The nanobody covered a surface of V-type ATP synthase subunit F, from Bacillota, made up of largely hydrophobic strands, a glycine-rich loop and flanking helices rich in charged residues.

Target sequence: MYSYLISNDESIVQGLKLSGIRGTFSKDRENLRSIFKNTLKDEKIGTVILTEDVSEIVHDLLIEHRKKRKAKPLIVIIPGQGGLRDKDFILRSVKESLGVKID

Starting nanobody: DVQLVESGGGLVQPGGSLRLSCAASGRTFSNYSMGWFRQAPGKEREFVVAISSSGRTYDAVSLEGRFTISRDNAKNTVYLQINSLRPEDTAVYYCASGDSNIIVYGRGPFLYGYWGQGTLVTVSS

Computed backbone of the complex, before any changes:
């Protein structure tokens, strides 16, 4: 199983690729929704990482996922850049989410 | 069956300090992200500060570091320390908890699945 990032911020997608995280960049709302739906169906994907803006775009699908109480995939929502004191918070958030599930 | 109960609100003088508590029942809160939000009359609920399941904290820069979250695992409780209180800090303060299948490091209130009833903080002039 592997982690997959969906983001509307190209710099975040590129930065996390350098850290070995697969992902897709898109600015199109309907494309982002379609990508998210497909990742939920892919049993090889254990963790889906969304930046906050994407989480708003797919909010209704997140509510439905929460209702199902399925263990997988885990959904990890990370902030966009800026507005936080920890300048490395995005990378730290990703590492924490992967480390907590993987010993 | 998750319940979050805030306490510690009240009337306080400008420049004072206050500590709010949020007791969780129905789950062990240390496995989830916990956050504090506030809502002033006529305004939308806004993010204040949060603590991740691993214990890492993050806050809104606009609040100038006056708000600090901490937790006590033995009591299944999170705290909000508010320093240098100002009249504009008058609001209902809400505790919120993440969900087991959605790990939250974000700031949007829609990201949190469980909420307390709120506790009122009034800063008088």
């Amino acid at each position: 199983m592997y982690s997959y990032l969906i983001s509307n911020d190209e710099s975040i997608v590129q930065g996390l690729k350098l850290s070995g995280i697969r992902g897709t960049f898109s600015k199109d709302r309907e494309n982002l929704r379609s990508i998210f739906k497909n990742t939920l169906k892919d049993e090889k994907i254990g963790t889906v990482i969304l930046t906050e803006d994407v989480s708003e775009i797919v909010h209704d699908l997140l509510i439905e996922h929460r209702k199902k109480r399925k263990a997988k995939p885990l959904i990890v929502i990370i902030p966009g850049q800026g507005g936080l004191r920890d300048k490395d918070f995005i990378l730290r958030s990703v590492k924490e989410s992967l480390g907590v599930k993987i010993d | 069956d998750v319940q979050l109960v805030e306490s510690g609100g009240g009337l306080v003088q400008p420049g004072g300090s206050l500590r709010l508590s949020c007791a969780a029942s129905g789950r062990t809160f240390s496995n989830y992200s916990m956050g504090w939000f506030r809502q002033a009359p006529g305004k939308e609920r806004e993010f204040v500060v949060a603590i991740s399941s691993s214990g890492r904290t993050y806050d809104a820069v606009s609040l100038e570091g006056r708000f600090t979250i901490s937790r006590d695992n033995a009591k299944n409780t999170v705290y909000l320390q508010i320093n240098s209180l100002r009249p504009e800090d008058t609001a209902v303060y809400y505790c919120a908890s993440g969900d087991s299948n959605i790990i939250v490091y974000g700031r949007g209130p829609f990201l949190y699945g469980y909420w307390g009833q709120g506790t009122l903080v009034t800063v008088s002039s």

All structures and binding outcomes here were computed, with no experimental measurement behind them. Residues are numbered sequentially along each chain rather than by an antibody scheme, and every mutation was made in the binder.

## Trial 1: R107K

Arg107, in CDR3, lay against target Leu84 and hydrogen-bonded to target Glu52 and Gly82. The R107K form was predicted to grip the target about as tightly, and the starting design was retained. Lysine kept only the backbone bond to Glu52, suggesting that the other contacts were dispensable at this stage.

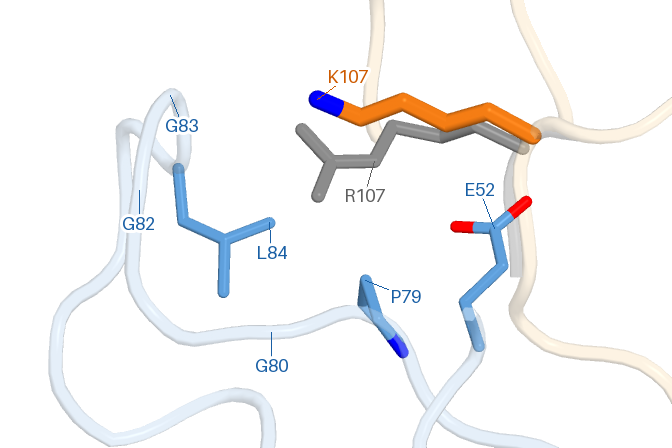
R107K near target Glu52, Gly82 and Leu84, with the old side chain gray, the new one orange and target residues blue. Throughout, dashed lines are the polar contacts of just the one model drawn; the description keeps to bonds found in a majority of the models.

## Trial 2: D99W, I102K, G106Y

In CDR3, Asp99 formed a salt bridge with target Arg66, Ile102 rested on target Arg66, Ile75 and Ile77, and Gly106 grazed target Glu52 and Ile77. The predicted effect on affinity was detrimental, and the mutations were discarded. No reliable pose emerged. Lysine beside Arg66 or added bulk could have been responsible, but neither was isolated.

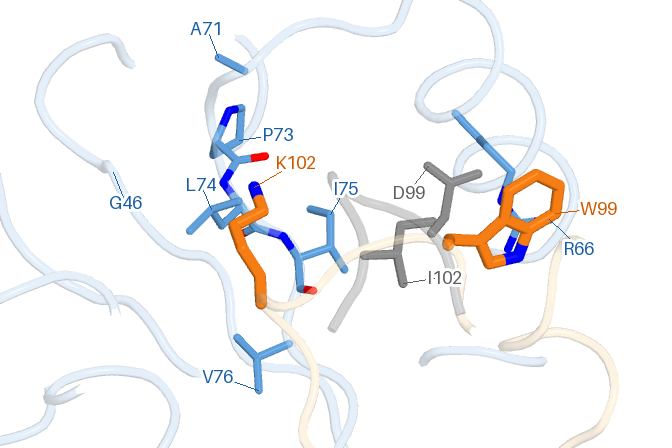
I102K and D99W overlaid on the earlier pose, near target Arg66 and Ile75.

## Trial 3: S53R, V104L, G108R

Ser53, in CDR2, had no persistent contact. In CDR3, Val104 brushed target Ile77, and the Gly108 backbone bonded to target Glu52. With these mutations, predicted affinity increased greatly, making this the best design so far. Arg108 added salt bridges to target Asp53 and Glu56, Leu104 settled against Ile77, and Arg53 stayed unengaged. Charge pairing and fuller hydrophobic contact plausibly helped, although their shares were unresolved.

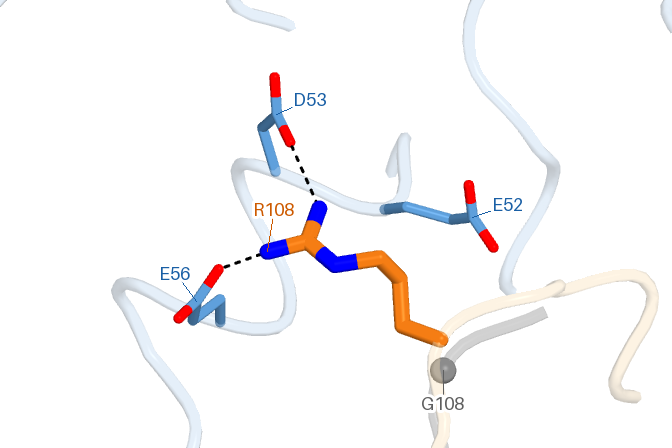
G108R beside target Glu52, Asp53 and Glu56.

## Trial 4: I102F, Y105G, G106N

Binder Ile102 contacted target Arg66, Ile75 and Ile77, while Gly106 skimmed target Glu52 and Ile77. Tyr105 covered target Val76, Ile78, Phe89 and Ser93 and hydrogen-bonded to Ile77 and Glu96. When the mutations were modeled, the complex was strongly destabilized, and they were dropped. Without a dependable pose, the loss of the tyrosine ring could not be separated from possible crowding at the other positions.

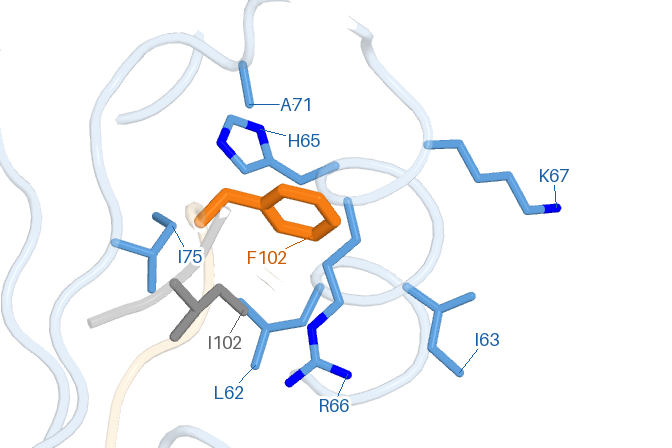
I102F overlaid on the earlier pose, near target Leu62, Arg66 and Ile75.

## Trial 5: I103R

Ile103, in CDR3, touched target Leu74, Val76 and Ser97, and its backbone paired with target Ile75 and Ile77. I103R was predicted to weaken binding severely and was rejected. The variant could not be placed with confidence, probably because a long, charged side chain suited this hydrophobic strand poorly.

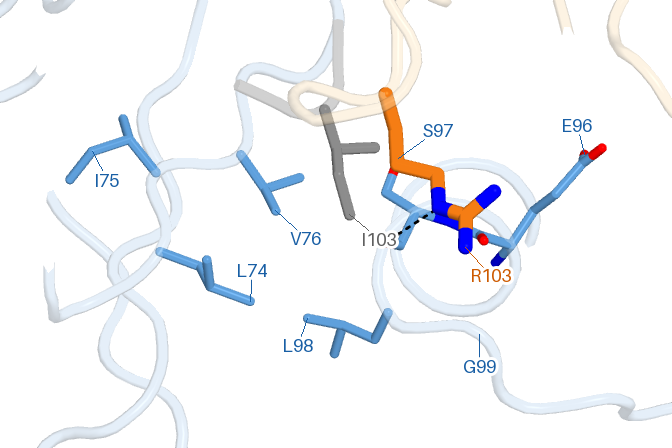
I103R near target Leu74, Val76 and Ser97.

## Trial 6: R56M, F110V

Arg56, in CDR2, lay on target Phe89 and formed a salt bridge with Glu96, but was close to the like-charged target Arg92. Phe110, in CDR3, rested on target Ser55, Glu56 and His59. The models indicated a large gain in affinity, and the pair entered the best design so far. Met56 contacted Phe89, Arg92, Ser93 and Glu96, whereas Val110 retained only Glu56. Relief of charge repulsion may have contributed, though neither mutation was tested alone.

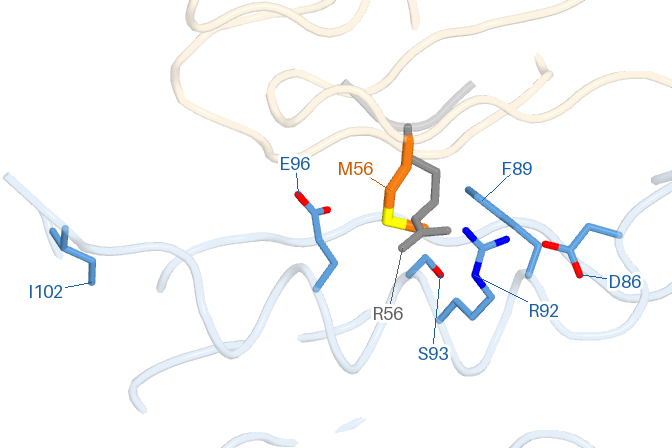
R56M among target Phe89, Arg92, Ser93 and Glu96.

## Trial 7: D99P

Asp99 still lay against target Arg66 in a salt bridge. The D99P form was predicted to grip the target more tightly and became the best design so far. Proline hardly reached Arg66, but the backbone of binder Ser100 gained a hydrogen bond to it. Proline may have stiffened CDR3 in a favorable shape, outweighing the lost charge pair.

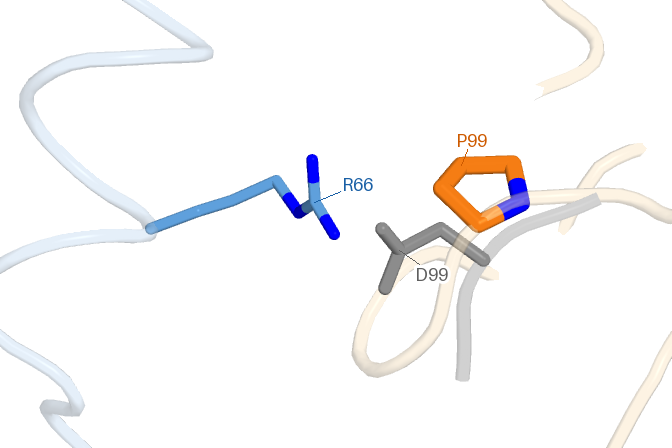
D99P beside target Arg66.

## Trial 8: G106N

Gly106 made only glancing contact with target Glu52 and Ile77. The computed effect of G106N on affinity was strongly detrimental, so glycine stayed. Asparagine pressed against both residues, while backbone hydrogen bonds from binder Asp59, Ser100 and Arg108 disappeared. The loop probably needed glycine's small size or conformational freedom here.

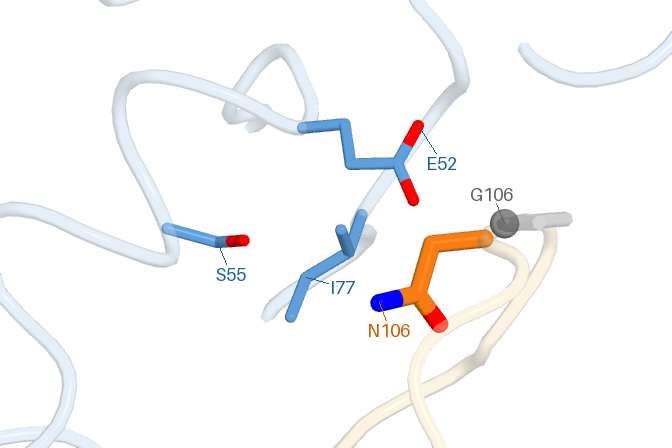
G106N near target Glu52, Ser55 and Ile77.

## Trial 9: T57A, Y105R, R108K

Thr57, in CDR2, grazed target Phe89. Tyr105 spanned the target's strand and the helix carrying Phe89 and Glu96, and Arg108 paired with target Asp53 and Glu56. With these mutations, expected affinity decreased, and none was kept. Ala57 and Lys108 largely preserved the old contacts. Arg105 gained a salt bridge to Glu96 but left target Val76 and Ile78, so its charge may have fitted this partly hydrophobic site poorly.

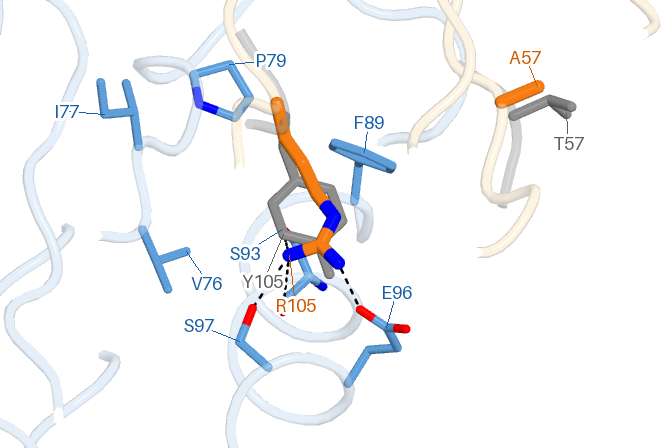
Y105R and T57A with target Val76, Phe89, Ser93 and Glu96.

## Trial 10: S54G, I103V, R107P

Ser54, in CDR2, hydrogen-bonded to target Glu96, and Ile103 touched target Leu74, Val76, Val100 and Ile102. Arg107 formed a salt bridge with target Glu52 and bonded to the Gly80 and Gly82 backbones. The modeled complex was greatly destabilized, and the mutations were set aside. Gly54 scarcely reached Glu96, Val103 lost target Val100 and Ile102, and Pro107 merely rested on Glu52. Any of these losses could have contributed.

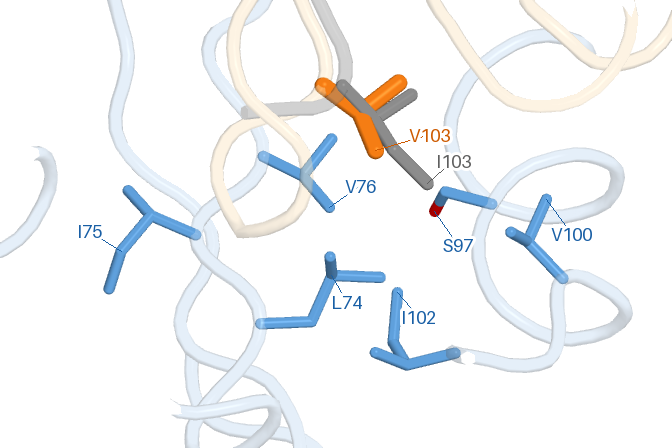
I103V with target Leu74, Val76, Val100 and Ile102.

## Trial 11: M56K, G106Y

Met56 lay across target Phe89, Arg92, Ser93 and Glu96, while Gly106 brushed target Glu52 and Ile77. The pair was predicted to weaken binding sharply and was not adopted. Lys56 returned positive charge to the vicinity of Arg92, and Tyr106 pressed on Glu52 and Ile77. As with G106N, backbone bonds were lost elsewhere, so replacing glycine might alone have explained the result.

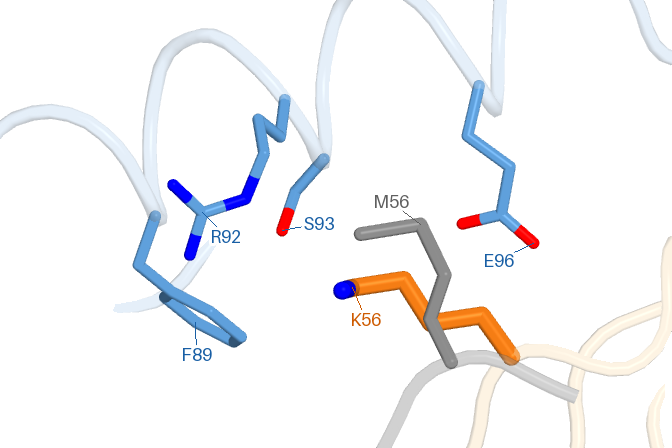
M56K near target Phe89, Arg92 and Glu96.

## Trial 12: R107F, Y112D

Arg107 linked target Glu52 to the glycine-rich loop, whereas Tyr112, also in CDR3, had no lasting target contact. The models pointed to a large loss in affinity, and both mutations were discarded. No trustworthy pose was obtained. Phenylalanine could not supply arginine's side-chain polar bonds, but Asp112 might also have disturbed the binder's own loop.

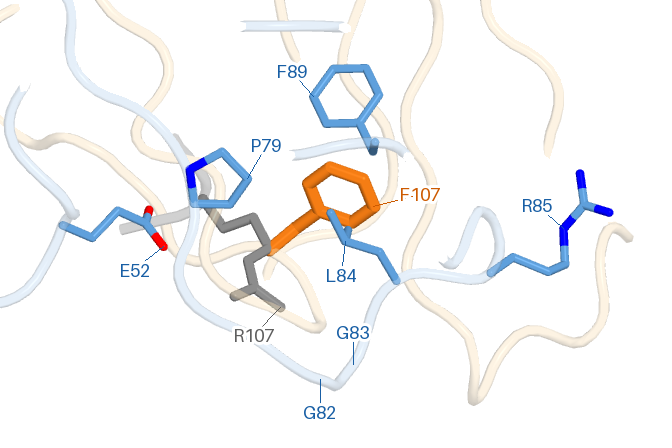
R107F overlaid on the earlier pose, near target Glu52, Gly82 and Leu84.

## Trial 13: S100G, L111V

In CDR3, the Ser100 backbone bonded to target Arg66, and Leu111 leaned on target Glu52 and Ile77. The doubly mutated form was predicted to grip the target far less tightly and was rejected. Neither new residue held a steady contact. Valine was probably too short to reach, and glycine may have loosened the loop.

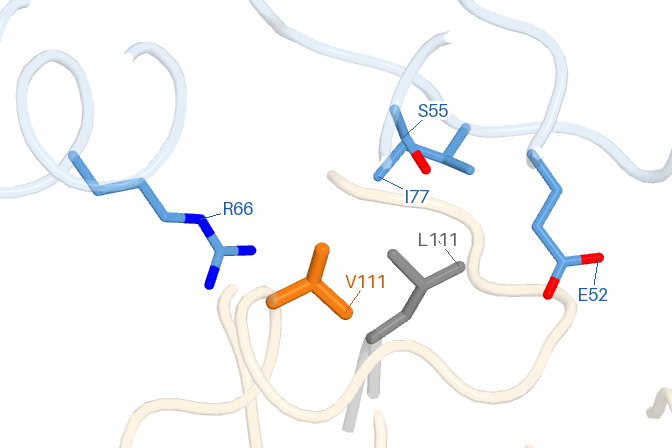
L111V near target Glu52 and Ile77.

## Trial 14: M56S, Y105N

Met56 and Tyr105 both touched target Phe89, Ser93 and Glu96, with Tyr105 also reaching Val76 and Ile78. Essentially no effect on affinity was expected, and the best design so far stood. Ser56 hydrogen-bonded to Glu96. Asn105 kept its backbone bond to target Ile77, still touched Phe89 and Ser93, and bonded to Ser97. These polar bonds apparently offset the lost hydrophobic contact.

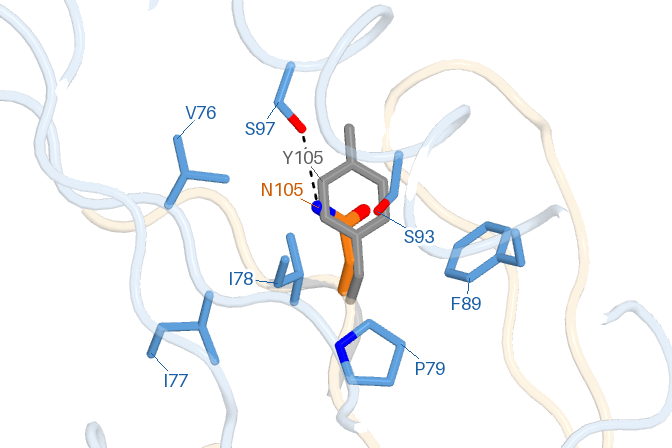
Y105N with target Ile77, Phe89, Ser93 and Ser97.

## Trial 15: S54G, Y58E, Y105I

Ser54 and Tyr105 hydrogen-bonded to target Glu96, and Tyr105 also paired with target Ile77. Tyr58, in CDR2, lay on target Leu84 and Phe89. With these mutations, predicted affinity decreased steeply, and they were dropped. Gly54 bonded to Glu96 through its backbone, but Glu58 and Ile105 had no stable contacts. A charge facing hydrophobic residues and a branched side chain at 105 were both plausible causes.

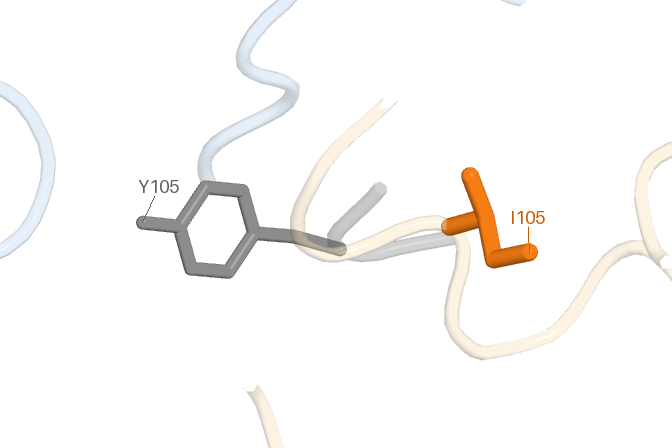
Y105I with the old binder overlaid on the new pose, and no target residue close enough to be drawn.

## Trial 16: R53L, D59N, L104I

Binder Arg53 grazed target Ile102, and Leu104 rested on target Ile77. Asp59, in CDR2, held target Arg85 by a salt bridge and a backbone bond. The modeled complex was strongly destabilized, and the mutations were not kept. Leu53 remained peripheral, Asn59 let go of Arg85, and Ile104 only skimmed Ile77. The lost charge pair and looser packing were likely, but unseparated, causes.

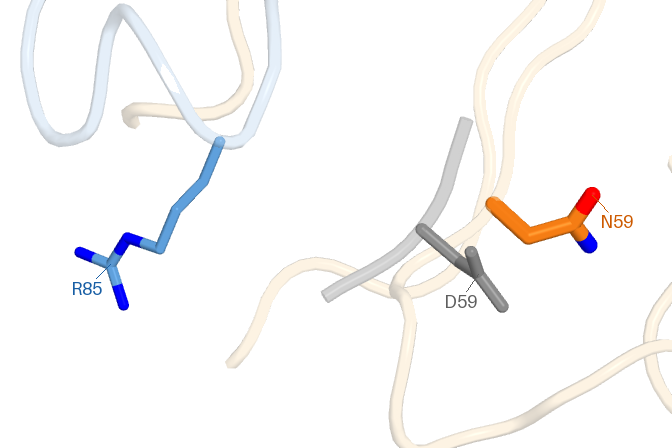
D59N beside target Arg85.

## The resulting design

The best design overall came from trial 7. It carried S53R, R56M, D99P, V104L, G108R and F110V, had a confidently modeled interface, and was predicted to bind far better than the start.

Final sequence: DVQLVESGGGLVQPGGSLRLSCAASGRTFSNYSMGWFRQAPGKEREFVVAISRSGMTYDAVSLEGRFTISRDNAKNTVYLQINSLRPEDTAVYYCASGPSNIILYGRRPVLYGYWGQGTLVTVSS

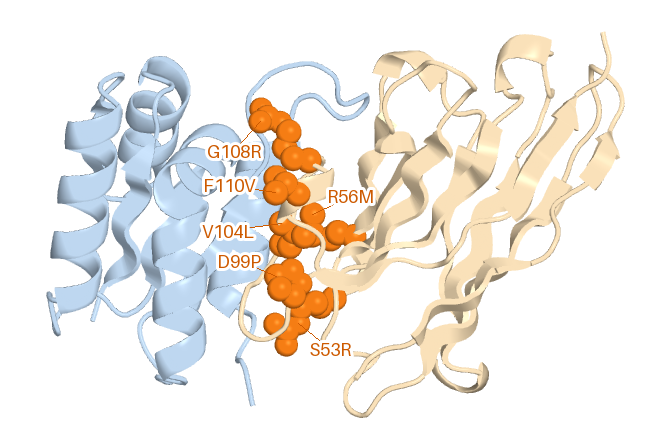
The final complex, with the target pale blue, the binder pale orange and side chains that differ from the start as orange spheres.

The predictions favored a CDR3 that paired its backbone with target Ile75 and Ile77 and covered the strand with binder Ile102, Ile103, Leu104 and Leu111. They favored proline at binder position 99, glycine at 106, and positive side chains at 107 and 108 facing target Glu52, Asp53 and Glu56. Tyrosine suited 105, although asparagine was tolerated alongside Ser56. In CDR2, the preferred design placed Ser54 at target Glu96, an uncharged residue at 56 beside target Arg92, Tyr58 on target Leu84 and Phe89, and Asp59 at target Arg85, with framework Val61 against the neighboring loop.

The clearest changes to avoid were arginine at 103 and asparagine at 106, each predicted to be very costly alone. Evidence from combined mutations also argued, less firmly, against positive charge at 56, acid at 58, loss of charge at 59 or 107, and shorter side chains at 103 or 111.